Tuning a minibinder against MntR

The target is MntR, a transcriptional regulator from Verrucomicrobiota. The binder is a helical protein of 81 residues. Every structure and outcome here is a computed prediction, and none was measured in an experiment.

Target sequence: MQRKPDRRRRASAPAPVHSESTEDHLERIADLVANKGYARVTDVAEALGLTTSAVSNMVRRLAARGFVNYERYRGFSLTSEGRAVAARIQARHDILSELLGQLGLGADTIEAEVEEIEHHLRPQTLEVLGKLVRYWRTHPEQLQAFLRFRR

Starting binder: MSSARSATLLRAWKIIYAYVRFKRRARRRGVRYSAEERARQREEFREARRDYRELRREAPRDPRNLWIVRSIDQMIRRHRA

Predicted structure:
Amino acid sequence: MQRKPDRRRRASAPAPVHSESTEDHLERIADLVANKGYARVTDVAEALGLTTSAVSNMVRRLAARGFVNYERYRGFSLTSEGRAVAARIQARHDILSELLGQLGLGADTIEAEVEEIEHHLRPQTLEVLGKLVRYWRTHPEQLQAFLRFRR
Amino acid sequence: MSSARSATLLRAWKIIYAYVRFKRRARRRGVRYSAEERARQREEFREARRDYRELRREAPRDPRNLWIVRSIDQMIRRHRA
Repeated sequence: MQRKPDRRRRASAPAPVHSESTEDHLERIADLVANKGYARVTDVAEALGLTTSAVSNMVRRLAARGFVNYERYRGFSLTSEGRAVAARIQARHDILSELLGQLGLGADTIEAEVEEIEHHLRPQTLEVLGKLVRYWRTHPEQLQAFLRFRR
Repeated sequence: MSSARSATLLRAWKIIYAYVRFKRRARRRGVRYSAEERARQREEFREARRDYRELRREAPRDPRNLWIVRSIDQMIRRHRA
């Protein structure tokens, strides 16, 4: 029996369920598919600003993970699981970007910070932050009180 | 004061913010958008900006919209199209 030689060599924290590039790609693909129900590699390449070969490789990896189905005539669609993951990823970005906007950060900062942190938050944390965003939407006096205290 | 108007302003914010995301992505290594895609993005931004300016006259009076208006105005100043 071979001992565990790889454990020390390149051991890292367990990968998340989805890599950052996987999540980014699913989010953008879901937007394209929402209008037509399917997408072609060329459609995605144009929308993402990538080569068709880069997108083909991406779609192959997503299919291997069970997130896309190939369709006839060089198309693909999202599976149920792929749609659920994409919706969760989009909702995550929406919650974080609105929260930071409520807090008065500028849009360039919001985009940079959300891109850096959105893939690392646990679902329970996002749930609580989503409730905070909704609370401040309906209680703007509380948001304003916090912003005054912050100074 | 209408929650429907606040939702409309938030939708405008999301479209305008998506243009900021697009512009930042276009600067990344390995990303190249066609002239057609860049034009499409600019037109969507311009349309959202026009719609926002029509709604803007009411927004400063509703506390729910204050951050939205401030944020959109900042984005428009910074990101000409």

The site is mostly helical and rich in acids, including the target's E27, E98, D108, E111 and E115. The binder's first helix lies across the target's H93, S97 and E111, the following loop reaches L48 and G49, and the third helix meets G101, A107 and P140. Each mutant changes the binder and is compared with the template, the best design so far.

What does L10I/R21A do in the first helix? The binder's L10 rests on the target's E98, while R21 forms salt bridges with E27 and E115 and lies against H93 and E111.

Result: Predicted binding is much weaker. I10 touches the target's R137, A21 keeps only E111, and the binder's Y17 loses its hydrogen bond to H93. Removing a positive charge from among acids is the likely cost, though the two changes cannot be separated.

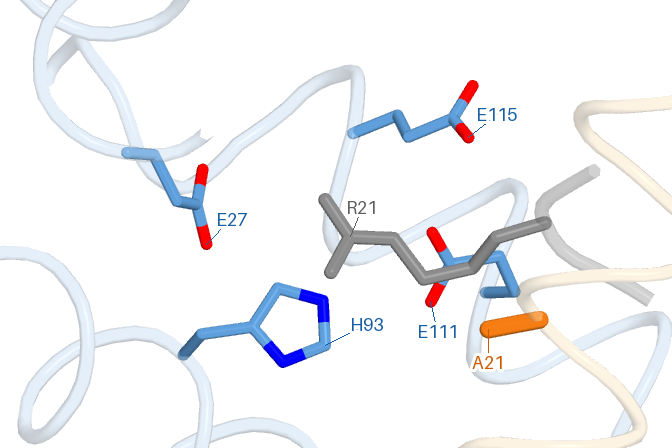
R21A near the target's E27, H93, E111 and E115, with the old side chain gray, the new one orange and target residues blue. These views use one predicted model apiece and draw its polar contacts as dashes; some don't hold up in repeat predictions, and the text doesn't count them.

How does R64V fare in the third helix? The binder's R64 leans on the target's P140.

Result: The mutant is inferior by the score. V64 still touches P140, but the binder's neighboring P63 no longer does. The short, branched valine may shift this end of the helix.

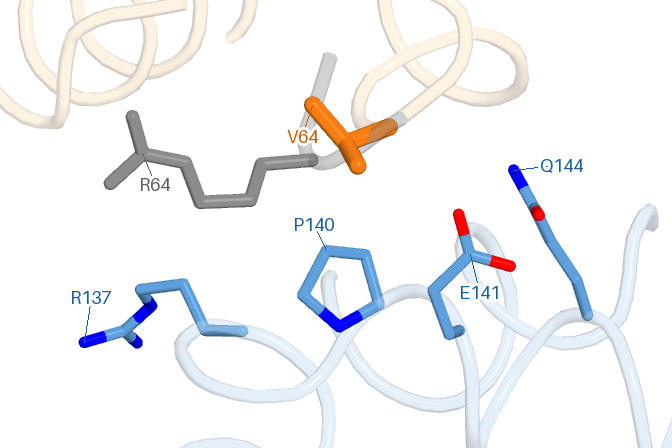
R64V beside the target's R137, P140, E141 and Q144.

What about R64L, which puts a longer hydrophobic side chain in place of the arginine touching the target's P140?

Result: Predicted binding falls sharply, and the model cannot place the binder reliably. Both replacements are nonpolar, so the position may prefer arginine's reach or charge, but its contact with P140 does not explain so large a loss.

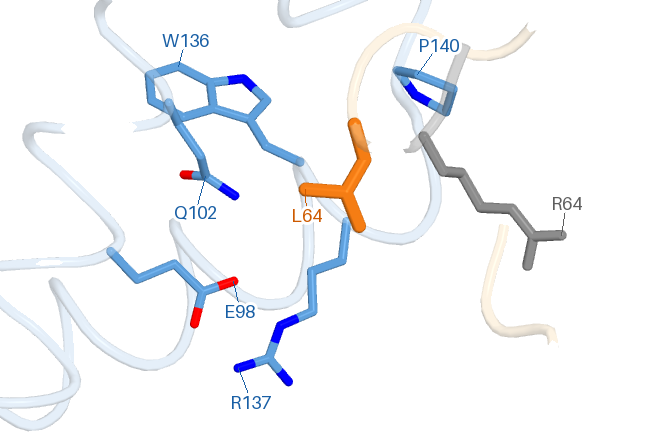
R64L, overlaid on the template's pose, near the target's E98, Q102, R137 and P140.

What happens with V31I, in the loop after the first helix? The binder's V31 sits against the target's G49.

Result: The mutant is superior by the score and becomes the template. I31 rests on the target's L48, where its extra carbon probably improves hydrophobic packing. Elsewhere, the binder's R21 gains a salt bridge with E118, L10 reaches R137 and W13 reaches E98, although a few contacts go, including the backbone hydrogen bond from the binder's R32 to G49.

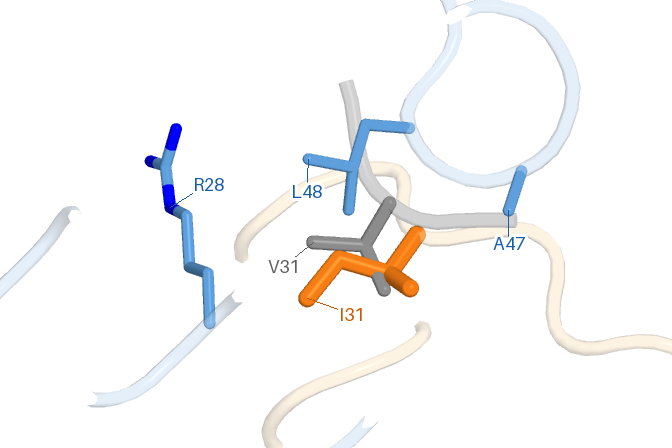
V31I near the target's R28, A47 and L48, with the earlier binder overlaid on the mutant's pose.

How does the first helix respond to W13E/R29W? The binder's W13 covers the target's S97 and E98. Its R29 pairs with D24 and E115, close to the like charge of the target's R28.

Result: Predicted binding is far weaker. The binder adopts a different pose, with E13 pairing with the target's K36 and W29 lying on H93, D94 and S97. An acid at 13 would face E98 in the old pose, which, along with the loss of R29's salt bridges, may drive the move.

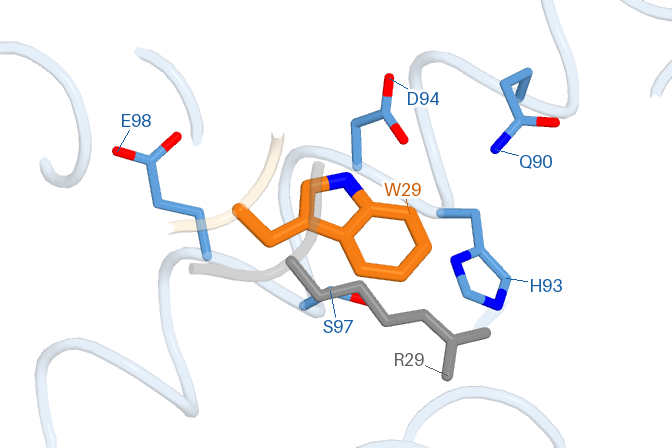
R29W near the target's H93, D94 and S97, with the earlier binder overlaid on the mutant's pose.

What comes of R21K/R64L? The binder's R21 now pairs with the target's E27 and E118, hydrogen-bonds to Q90 and H93, and touches E111. R64 still meets P140.

Result: This mutant is greatly inferior by the score, with no dependable pose. Lysine keeps the charge but offers fewer hydrogen bonds than arginine. However, R64L alone had a similar effect, so little can be concluded about K21.

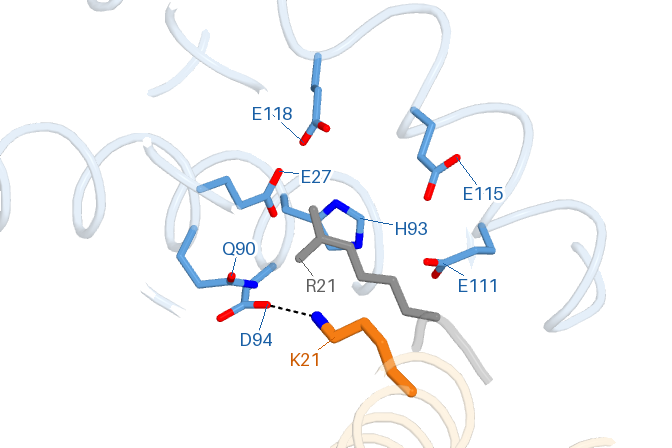
R21K among the target's E27, Q90, H93, E111 and E118.

Where does W13Q/V20Y lead? The binder's W13 lies over the target's S97 and E98, and V20 only grazes D108.

Result: Predicted binding drops steeply, and the binder's placement becomes uncertain. Glutamine, like glutamate before it, lacks tryptophan's broad face, and tyrosine may be too large at 20. Either could be responsible.

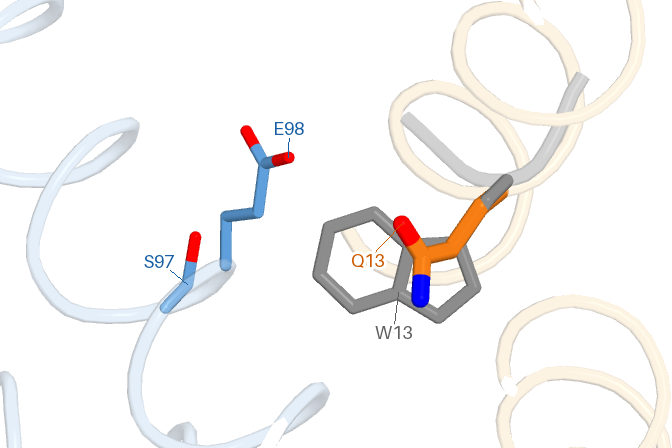
W13Q, overlaid on the template's pose, beside the target's S97 and E98.

What is the effect of Y17W/Q74W? The binder's Y17 hydrogen-bonds to the target's H93 and nestles among S97, I110 and E111. Q74, in the third helix, just brushes G106 and A107.

Result: By the score, the mutant is far inferior, and no convincing complex emerges. Tryptophan lacks tyrosine's hydroxyl and may fit its space poorly, though added bulk at 74 could also interfere.

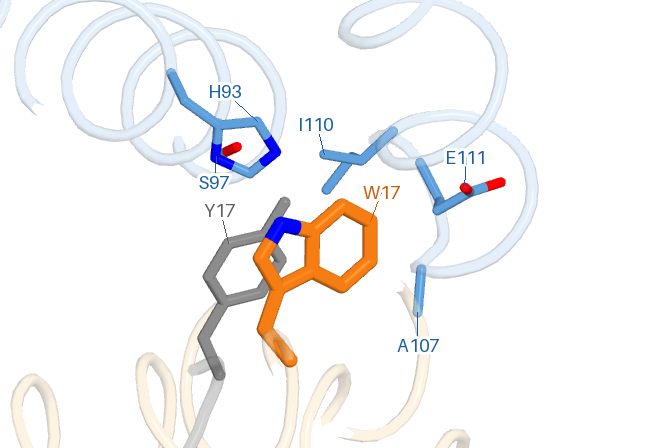
Y17W among the target's H93, S97, A107, I110 and E111.

How does L10G/R25I compare? The binder's L10 contacts the target's E98 and R137, and R25 forms a salt bridge with E27.

Result: Much weaker binding is predicted, without a trustworthy pose. Glycine removes a packing side chain and tends to loosen helices, while isoleucine cannot pair with an acid. Both may contribute.

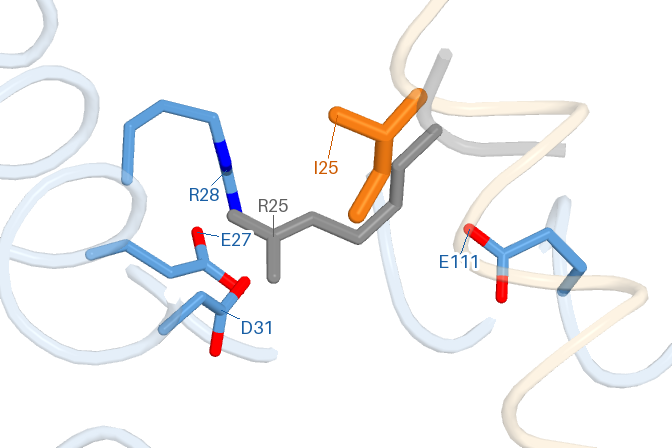
R25I near the target's E27, R28, D31 and E111.

What follows from K14H/R29K? The binder's K14 sits near the target's R137, another positive charge. R29 pairs with D24 and E115 but is likewise close to the target's R28.

Result: Predicted binding is stronger, and this mutant, which retains V31I, becomes the template. H14 rests on the target's D94 and hydrogen-bonds to E98. K29 keeps the D24 salt bridge and gives up E115. Neither residue now sits close to a like charge, so reduced repulsion is a plausible reason, although the gain belongs to the pair.

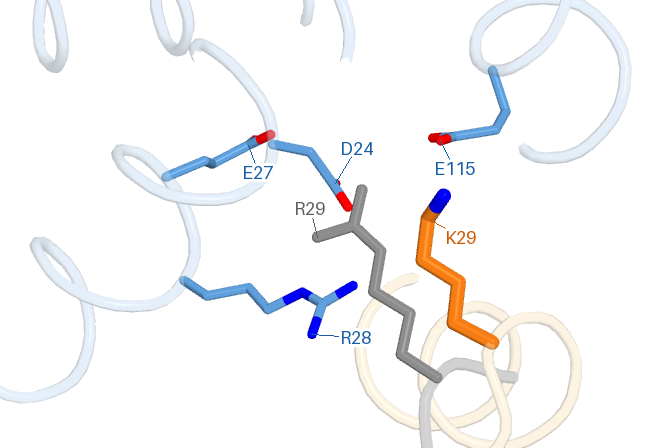
R29K near the target's D24, E27, R28 and E115.

What does Y17L/R24Y do to the middle of the first helix? The binder's Y17 hydrogen-bonds to the target's H93 and touches S97, I110 and E111, while R24 pairs with D108 and E111.

Result: The mutant proves greatly inferior by the score. L17 reaches only A107 and E111, and Y24 lies on E111, A112 and E115 without salt bridges. The binder's R21 also loses E27 and E118, and H14 loses its bond to E98. Nonpolar contact apparently cannot replace this polar network.

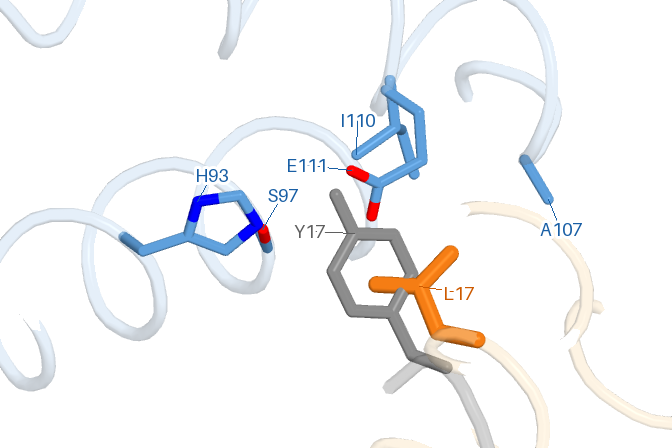
Y17L among the target's H93, S97, A107, I110 and E111.

How does M75W play out? The binder's M75, in the third helix, rests on the target's A107.

Result: Predicted binding weakens greatly. W75 keeps A107, adds I110 and hydrogen-bonds to E111, but the binder's Y17 loses both its packing and its hydrogen bond with H93. The large ring probably crowds the area that Y17 uses, so a residue can gain contacts at the interface's expense.

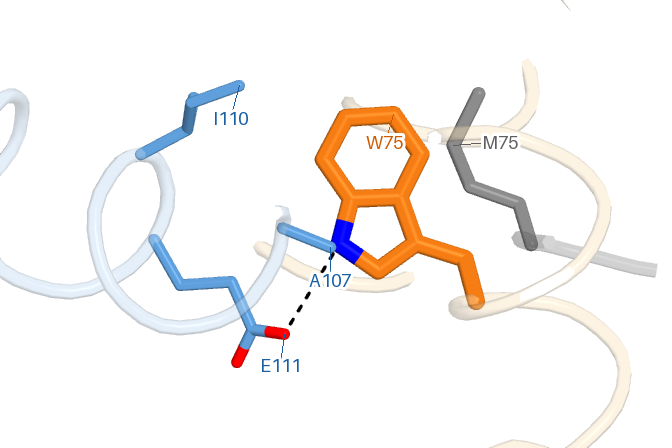
M75W beside the target's A107, I110 and E111.

What about R21Q/W67H? The binder's R21 pairs with the target's E27, E115 and E118 and hydrogen-bonds to H93. W67, in the third helix, spans E98, G101 and Q102.

Result: The mutant ranks as far inferior by the score, and its pose is unresolved. Glutamine cannot form salt bridges, and histidine covers less surface than tryptophan, so two anchors may be weakened at once.

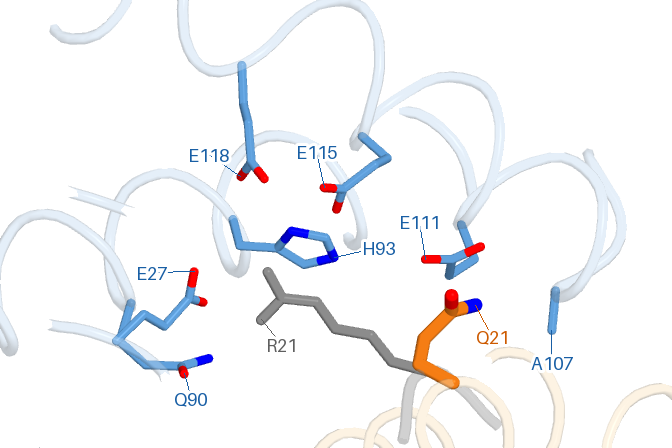
R21Q, overlaid on the template's pose, among the target's E27, H93, E111, E115 and E118.

What happens with R28Y/I31E? The binder's R28 pairs with the target's E111 and E115, and I31 lies against the target's R28 and L48.

Result: Binding is predicted to be much weaker. Y28 finds no lasting partner, while E31 touches the target's A47 and L48. The likely costs are the lost salt bridges and a charge placed against a hydrophobic patch.

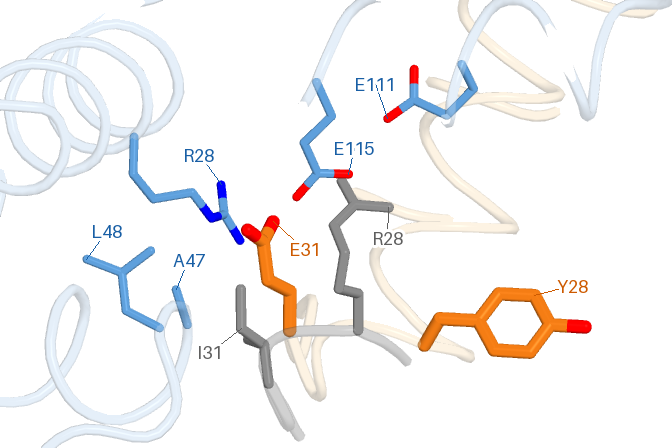
R28Y/I31E near the target's R28, A47, L48, E111 and E115.

How does L66Y fare? The binder's L66, in the third helix, makes only glancing contact with the target's Q144.

Result: Predicted binding is about the same, and the template stays. Y66 also just skims Q144, suggesting that this position is too peripheral for the ring to matter.

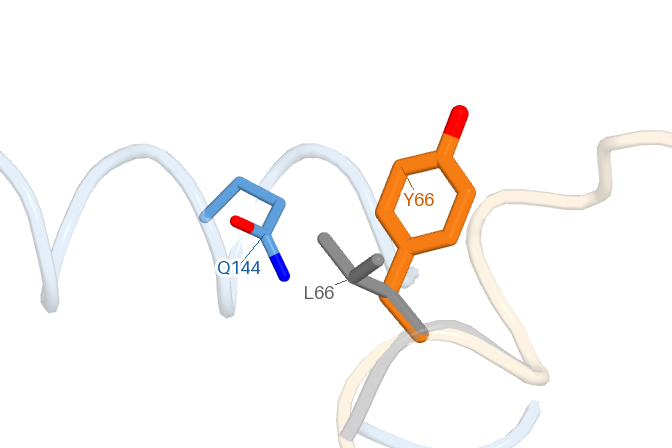
L66Y beside the target's Q144.

What comes of H14F/W67L? The binder's H14 touches the target's D94 and hydrogen-bonds to E98, and W67 covers E98, G101 and Q102.

Result: The mutant is much inferior by the score, with no reliable placement. Phenylalanine cannot make histidine's hydrogen bond, and leucine, like histidine earlier, offers less surface at 67. Their separate effects are unknown.

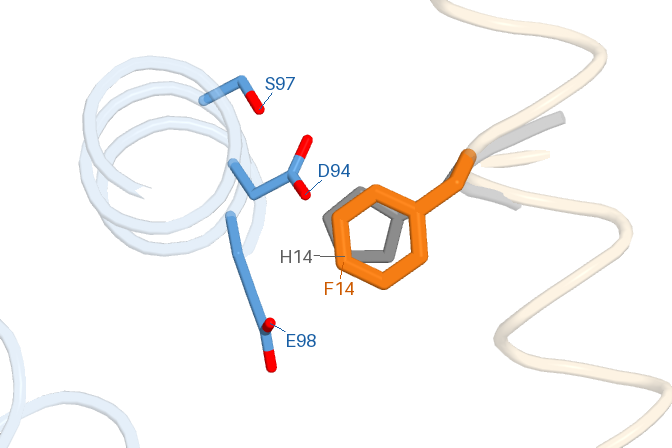
H14F, overlaid on the template's pose, near the target's D94, S97 and E98.

What does R78S do? The binder's R78, late in the third helix, forms a salt bridge with the target's D108.

Result: The mutant is roughly level by the score and is not kept. S78 has no persistent target contact. The bridge seems dispensable, perhaps because the binder's R24 and H79 also engage D108.

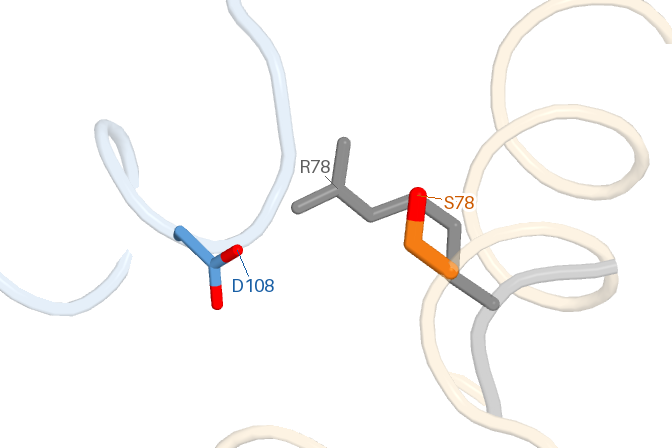
R78S beside the target's D108.

The best design overall is K14H/R29K/V31I. Its predicted binding is much stronger than that of the start, and its interface is modelled with confidence.

Final binder: MSSARSATLLRAWHIIYAYVRFKRRARRKGIRYSAEERARQREEFREARRDYRELRREAPRDPRNLWIVRSIDQMIRRHRA

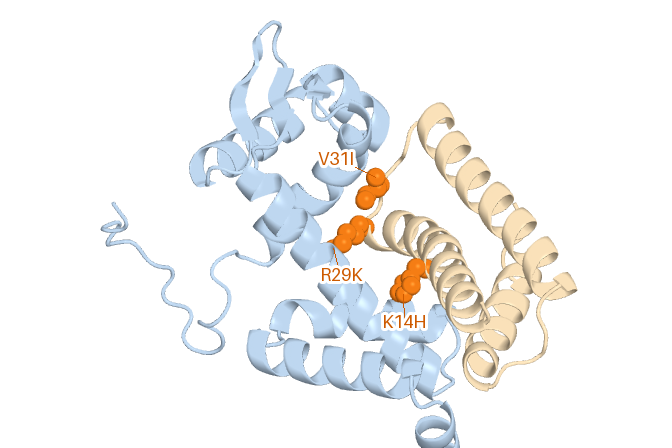
The final complex, with the target pale blue, the binder pale orange and the side chains that differ from the start as orange spheres.

The predictions favor a first helix that presents positive charges to the target's acids. The binder's R21 reaches E27, E115 and E118, its R24 and R28 share E111, and its R25 and K29 reach D24. They also favor tyrosine at binder position 17, hydrogen-bonded to the target's H93, and broad tryptophans at 13 and 67 around E98, with leucine at 10 nearby. Histidine at 14 suits the target's D94 and E98. Most of these preferences come from paired changes, so each is tentative.

Single changes give firmer guidance. The predictions favor isoleucine over valine at binder position 31, against the target's L48, arginine over valine or leucine at 64, and methionine over tryptophan at 75. Positions 66 and 78 tolerate the replacements tried. The things to avoid appear to be stripping charge from the first helix's arginines, shrinking the tryptophans, placing positive charge near the target's R137, and adding bulk that pulls the binder's Y17 away from H93.